Changes to a nanobody against Aquifex aeolicus holo-[acyl-carrier-protein] synthase

The starting design was a 117-residue nanobody, modelled with all three CDRs against a largely helical face of holo-[acyl-carrier-protein] synthase from Aquifex aeolicus. Structures and effects on binding alike came from computer prediction, not from measurement.

Target sequence: MIGVDIVKNERIKDALERFGDKFLDRIYTKRELEYCYAHCDFLPCLAARWAGKEAVLKAFYTEFKIFLRFKEIEILGNRGRPPTVVINREGVEEILKNYEVIVSLSHERDYSVAVAYIKKKS

Starting nanobody: EVQLVESGGGLVQPGRSLTLSCAASGFTIDLYDFGWYRQAPGKQRELVAAINILSTLYADSVKGRFTISRDNAKNSIYLQMNSLRPEDTALYYCAADNEDPSGQDYWGQGTQVTVSS

In silico complex, binder last:
Amino acid sequence: MIGVDIVKNERIKDALERFGDKFLDRIYTKRELEYCYAHCDFLPCLAARWAGKEAVLKAFYTEFKIFLRFKEIEILGNRGRPPTVVINREGVEEILKNYEVIVSLSHERDYSVAVAYIKKKS
Amino acid sequence: EVQLVESGGGLVQPGRSLTLSCAASGFTIDLYDFGWYRQAPGKQRELVAAINILSTLYADSVKGRFTISRDNAKNSIYLQMNSLRPEDTALYYCAADNEDPSGQDYWGQGTQVTVSS
Repeated sequence: MIGVDIVKNERIKDALERFGDKFLDRIYTKRELEYCYAHCDFLPCLAARWAGKEAVLKAFYTEFKIFLRFKEIEILGNRGRPPTVVINREGVEEILKNYEVIVSLSHERDYSVAVAYIKKKS
Repeated sequence: EVQLVESGGGLVQPGRSLTLSCAASGFTIDLYDFGWYRQAPGKQRELVAAINILSTLYADSVKGRFTISRDNAKNSIYLQMNSLRPEDTALYYCAADNEDPSGQDYWGQGTQVTVSS
């Protein structure tokens, strides 16, 4: 199953300006925040993870009819490597034994895009 | 204390519209994820529509007919239900996720929607 999402980075900027740390704490895990704020260009990093969480959420709902929460979806980035998706949800352990959740992120100055792919493990 | 109170349910004819409201108290709704769920007799509760700060999601059975929205000034979430069908008959619940991931989600008491000739 494939999920896709595109987000205008300015929307993340506006939410951050309006709600501050409450927005960050509601949406992102500590590890995601630490990674993004280690970059001088943290806003596209946050927006790309938002898009990644949306893409995963859409794909997971379409495949399994399970509605994940944003903080249950953790997108861990490594420089020069594909990001890792971690699903922190009780009751889906058997799904995660049999399926891999993969995400790819990209961003420009103004937009961030993510593709999520759920595939059966071989 | 967090409370969600649904209203706007009733008996309507097929093809008509209803607007459900979910009034929140004990917190401001701006950052919360909300869902409208429904449960028909003898069926499992199912997601109808969800809304977060930036986007919405709909069940396939209601897409194009139902619209979820929020009004931060009224601290309320709405479900506009158009082109109602008998299979939309259910008890409709508003729900919000807990700030603490280990905590229980917040649920309203439900409002009945009955679509019948």

Numbering is sequential along each chain and follows no antibody scheme. In CDR1, D30 lay against the target's F19, Y32 against its R26, and L31 among its F19, K22, F23 and R26. In CDR2, I53 and L54 together covered the target's F19, F23, W50 and R11, while N52 and S55 hydrogen-bonded to target E54. Binder A50, L57 and framework L47 rested on the target's Y61/F67 patch. From CDR3, D97 and D105 formed salt bridges with target R26 and R69, respectively.

1. The first trial combined L31→V in CDR1, A50→K in CDR2 and P101→E in CDR3, and ranked about level with the start. The shorter valine lost target F23 but kept the leucine's other partners, the lysine lay on target F67 as alanine had, and the glutamate only grazed target R69. New salt bridges from binder D30 and D33 may have offset the lost packing. The start remained the working design.

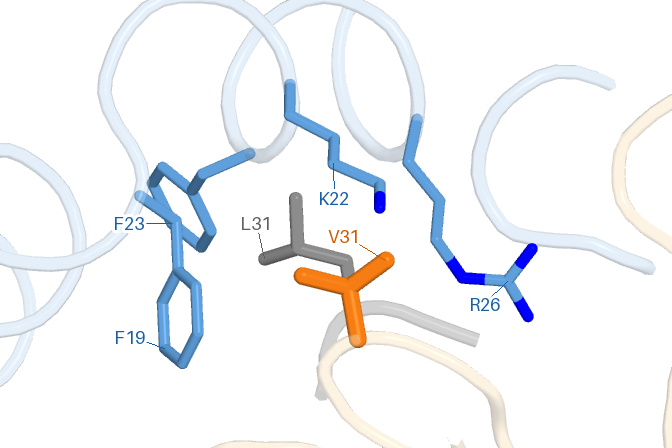
The L31→V change beside target F19, K22, F23 and R26, with the old side chain gray, the new one orange and target residues blue. These views use one predicted model apiece and draw its polar contacts as dashes; the description keeps to bonds found in a majority of the models.

2. P101→V alone left predicted binding essentially unchanged and was not kept. Proline had only brushed target R69, and valine found no steady partner. Nearby, binder E99 and D100 gained salt bridges while D97 lost its own, which suggests that CDR3 had traded one arrangement for another of similar worth.

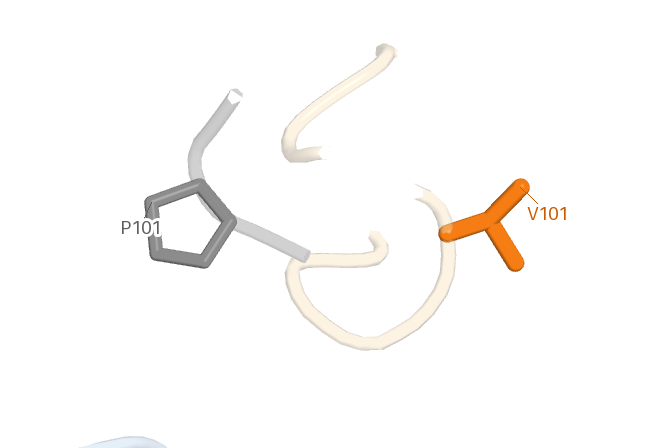
The P101→V change, with the old binder laid onto the new pose and no target residue close enough to draw.

3. With T28→R, I29→V and D33→T, all in CDR1, the nanobody came out ahead in the prediction and became the working design. Aspartate 33 had hardly reached the target, whereas threonine packed on target F67, a sensible neighbour for an uncharged side chain with a methyl group. The arginine reached target F19, though close to the like charge of target R18, and position 29 stayed out of contact. The gain could not be assigned to any one change.

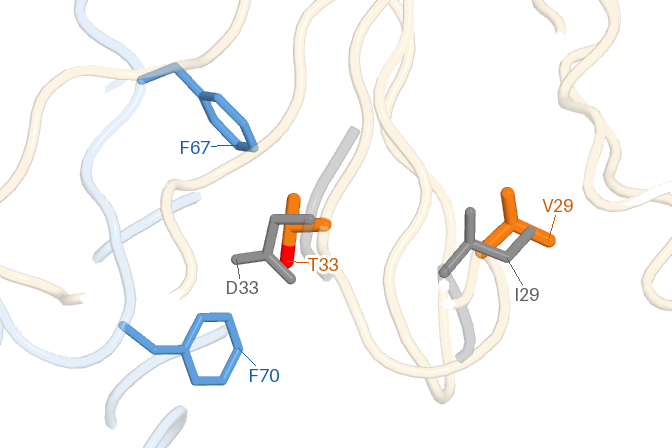
The D33→T and I29→V changes, shown with target F67 and F70.

4. I53→L in CDR2 was predicted to strengthen binding slightly. In the working design the isoleucine touched only target F23, while leucine reached both F19 and F23. Moving the branch one carbon outward probably fitted this aromatic pair a little better, although binder R28 lost its own contact with target F19. The leucine was carried forward.

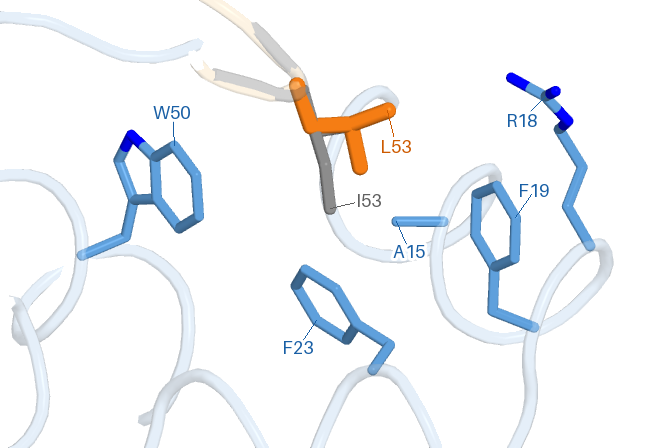
The I53→L change among target A15, R18, F19, F23 and W50.

5. The modelled interaction got much weaker with L54→D in CDR2. Leucine had packed on target R11 and W50. Aspartate made a salt bridge to the former and a hydrogen bond to the latter, but it also sat close to the target's acidic D5 and E54. Repulsion and the loss of hydrophobic bulk probably outweighed the new polar bonds, and the change was dropped.

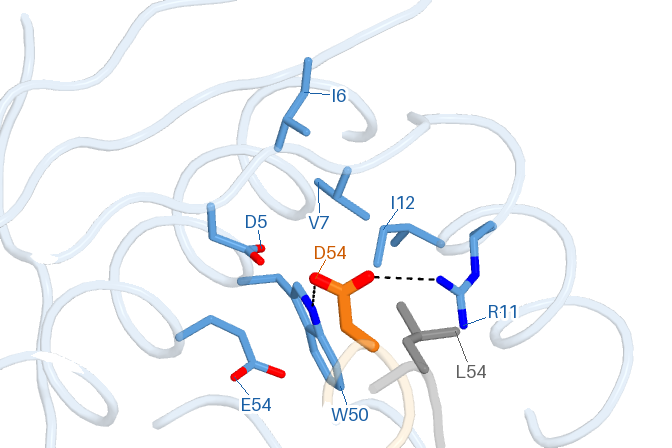
The L54→D change with target residues including D5, R11, W50 and E54.

6. Pairing L57→Y in CDR2 with G103→W in CDR3 put the design far behind in the prediction. Binder L57 had rested on target Y61 and F67. The tyrosine left Y61 for the target's E54, L57 and K58, hydrogen-bonding to that glutamate while binder N52 lost its bond to it. The tryptophan lay on target F67 and R69, where glycine had made little contact. Either disturbance of CDR2 or bulk in place of a flexible glycine could have been responsible, and neither change was kept.

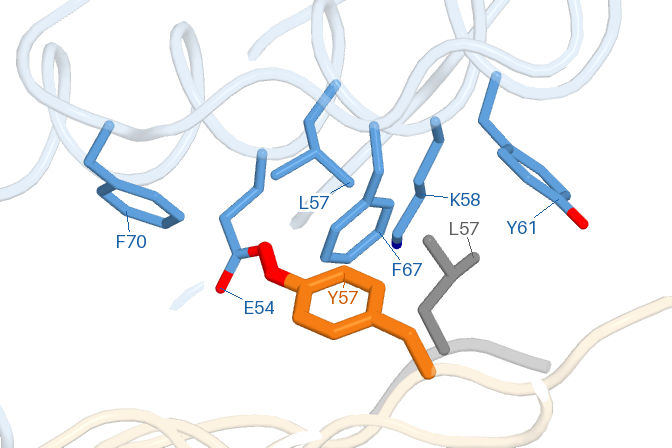
The binder's L57→Y change beside target E54, L57, K58, Y61, F67 and F70.

7. D100→A in CDR3 ranked worse and was set aside. The aspartate had only skimmed target R69 and alanine had no steady contact, so direct interactions explained little. Backbone hydrogen bonds from binder P101 to target R69 and from binder L54 to target R11 disappeared, hinting at an indirect effect on how the loops sat.

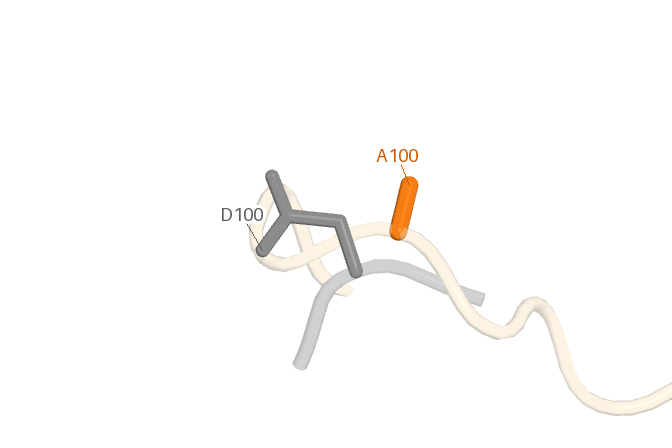
The D100→A change, with no target residue near enough to draw.

8. N52→F in CDR2 was expected to give a far weaker binder. Asparagine had packed on target W50 and hydrogen-bonded to target E54. With phenylalanine the nanobody could not be placed reliably, so there were no new contacts to interpret. A rigid ring cannot make that hydrogen bond and may have been too large for the site. Asparagine stayed.

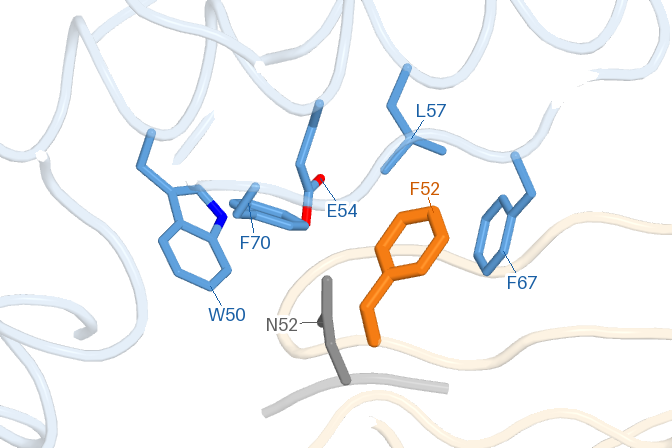
The N52→F change with target W50, E54, L57, F67 and F70.

9. L54→F in CDR2 was predicted to strengthen binding. The ring kept leucine's packing on target R11 and W50 and extended it to V7 and I12, although the backbone hydrogen bond to R11 was lost. It seemed to fill more of this hydrophobic recess without bringing in a charge, and it joined the working design.

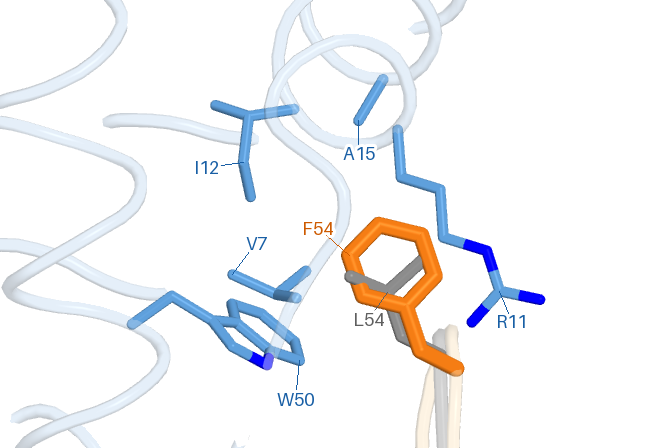
The L54→F change among target V7, R11, I12, A15 and W50.

10. After E99→W in CDR3, the design came out behind in the prediction. Glutamate had scarcely met target R26, while tryptophan lay against both K22 and R26. Further along the loop, however, binder P101 left target K71 and binder G103 lost its backbone bond to target R69. The bulky ring may have gained its contacts at the expense of the rest of CDR3, and it was not retained.

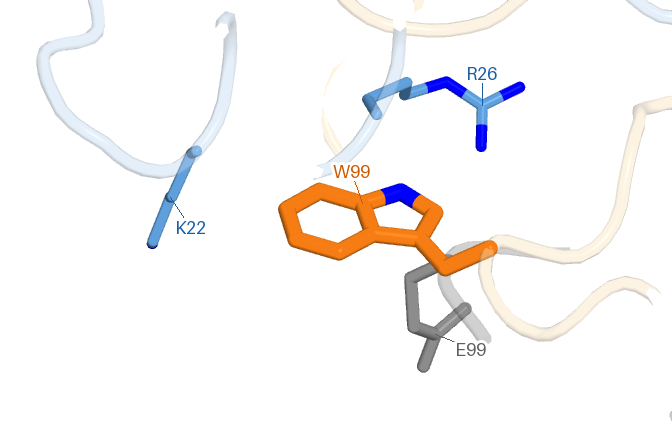
The E99→W change next to target K22 and R26.

11. D30→Y and L31→G in CDR1, together with F54→W in CDR2, ranked far worse. Tyrosine replaced a salt bridge to target R18 with a hydrogen bond and packing. Glycine gave up all of leucine's packing on target F19, K22, F23 and R26, making only a backbone bond to R26. Tryptophan held target R11, I12 and W50 but lost V7. Removing the leucine was a plausible major cost, though the trial did not isolate it, and all three changes were discarded.

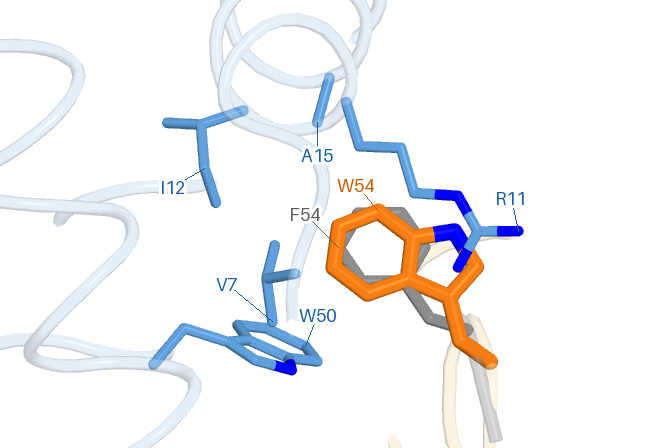
The F54→W change among target V7, R11, I12, A15 and W50.

12. The modelled interaction got stronger with D105→N in CDR3, and the change was kept. Aspartate had formed a salt bridge with target R69, whereas the similarly sized but neutral asparagine made only glancing contact with it. The contacts did not explain this gain.

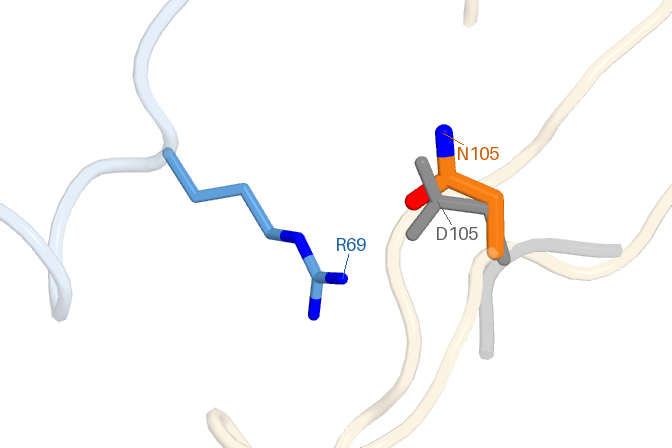
The D105→N change beside target R69.

13. P101→V, tried again on the current working design, was predicted to weaken binding. By now the proline packed on target K71 and made a backbone hydrogen bond to target R69. Valine lost both, and binder G103 lost its backbone bond to that arginine too. The same change had probably been harmless in trial 2 because the proline then had little to lose. This time, too, proline stayed.

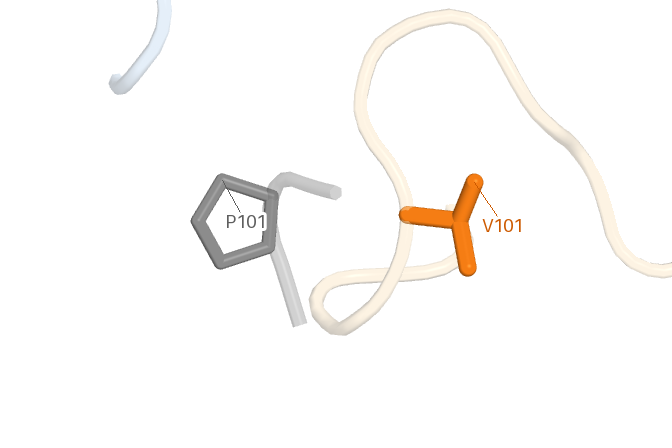
The P101→V change, with the old binder superimposed on the new pose and no target residue within drawing range.

14. Combining L57→V in CDR2 with P101→E and G103→W in CDR3 gave what was expected to be a much weaker binder. Valine still touched target Y61 and F67, but glutamate lost proline's hold on target R69 and K71. Tryptophan exchanged glycine's backbone bond for packing on target R69, E72 and R89 and a hydrogen bond to E72. None was kept. Both designs containing G103→W had fared badly, but both also altered binder L57, so the cause remained open.

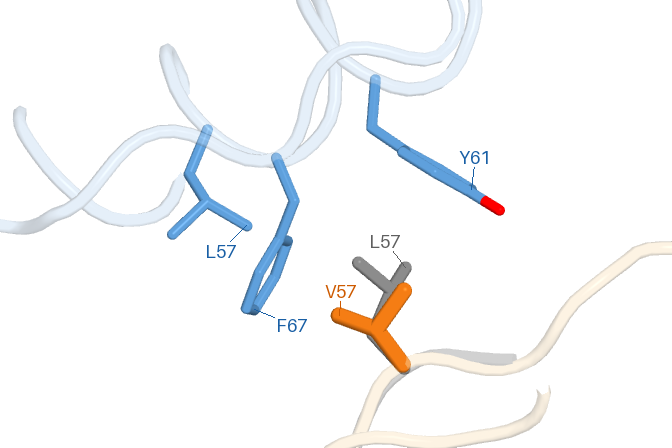
The binder's L57→V change with target L57, Y61 and F67.

15. N52→M in CDR2 ranked worse and was rejected. Methionine found hydrophobic partners in the target's L57, F67 and F70, but gave up asparagine's packing on target W50 and its hydrogen bond to target E54. Taken with the phenylalanine result, this suggested that a compact polar side chain was worth more here than extra nonpolar surface.

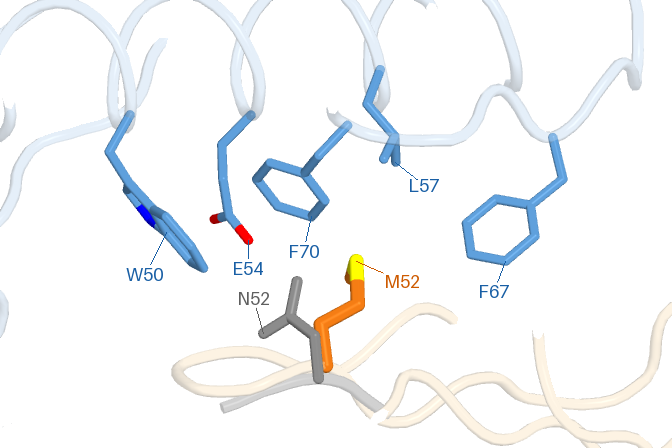
The N52→M change with target W50, E54, L57, F67 and F70.

16. Three CDR3 changes, E99→P, P101→V and G103→K, came out slightly ahead in the prediction and were adopted. The new proline packed on target R26, which glutamate had only grazed. Valine now kept the backbone bond to target R69 and touched both K71 and E72. Lysine preserved glycine's backbone bond to R69, and binder N98 added another. Proline at 99 may have shaped the loop so that valine could fit, but its effect was not separated from the lysine's.

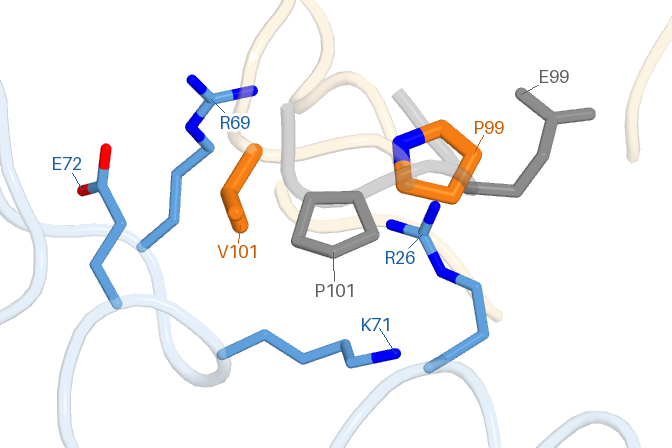
The P101→V and E99→P changes beside target R26, R69, K71 and E72.

17. V29→I, restoring the original CDR1 residue, and Q104→E in CDR3 were together predicted to strengthen binding, and both entered the working design. Neither position had a steady target contact before or after, leaving no direct explanation. Binder R28 was no longer close to the like charge of target R18, which may have helped, though binder L53 also lost touch with target F19.

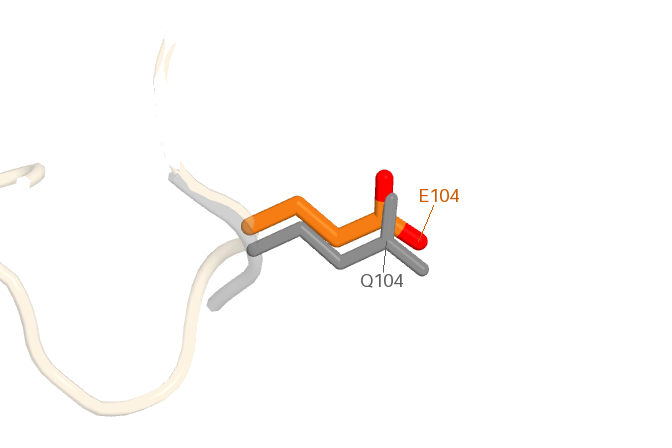
The Q104→E change, with no target residue close enough to show.

18. With Y32→W in CDR1 and F54→R in CDR2, the modelled interaction got weaker, and neither change was kept. Tryptophan lay on target R26 as tyrosine had. Arginine formed salt bridges with target D5 and E54, but lost I12 and sat near the target's positive R11. The two changes were not separated, yet the result echoed trial 5: with both charges lining this recess, a side chain of either sign probably met some repulsion.

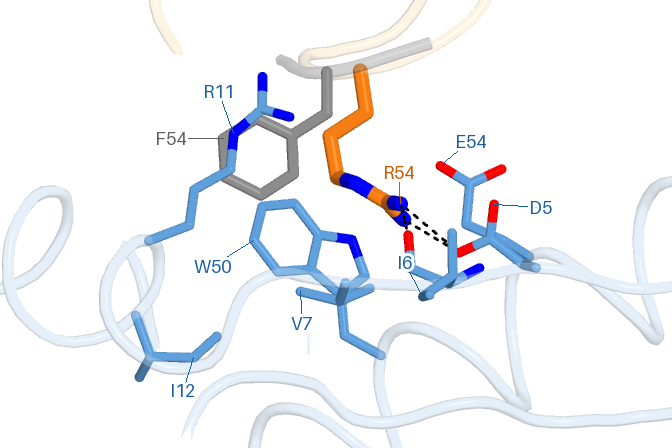
The F54→R change with target residues including D5, R11, I12, W50 and E54.

The best design overall came from trial 17. It ranked far better than the start, and its interface was predicted with confidence. It carried T28→R, D33→T, I53→L, L54→F, E99→P, P101→V, G103→K, Q104→E and D105→N.

Final nanobody: EVQLVESGGGLVQPGRSLTLSCAASGFRIDLYTFGWYRQAPGKQRELVAAINLFSTLYADSVKGRFTISRDNAKNSIYLQMNSLRPEDTALYYCAADNPDVSKENYWGQGTQVTVSS

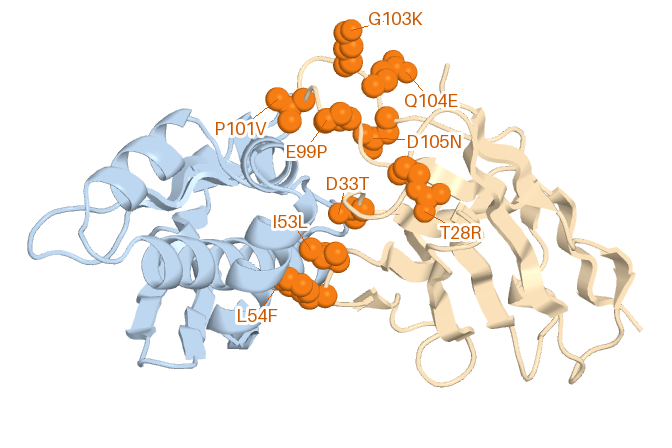
The whole final complex, with the target pale blue, the binder pale orange and the side chains that differ from the start as orange spheres.

Against this target, the predictions favored hydrophobic packing around a small polar centre. In CDR2, that meant phenylalanine at 54 against target V7, R11, I12 and W50, a slight preference for leucine at 53 beside target F23, and asparagine at 52, which joined S55 in hydrogen-bonding to target E54. Around this centre, the best design kept binder L31 on the target's F19/F23 surface and binder D30 paired with target R18, while binder T33, L47, A50 and L57 covered the target's Y61/F67 patch. In CDR3, the favored arrangement held target R69 through the backbone of positions 98, 101 and 103, with a neutral asparagine at 105 that also hydrogen-bonded to it in the final model.

The predictions argued against charge at binder position 54, large nonpolar residues at 52, and CDR3 changes that loosened the backbone's hold on target R69. Glycine at 31, tryptophan at 103 and replacements for binder L57 also looked unfavorable, though they were tried only in combinations. Extra salt bridges were a poor guide to predicted binding on this surface, where the fit of uncharged side chains and the seating of the loops appeared to matter more.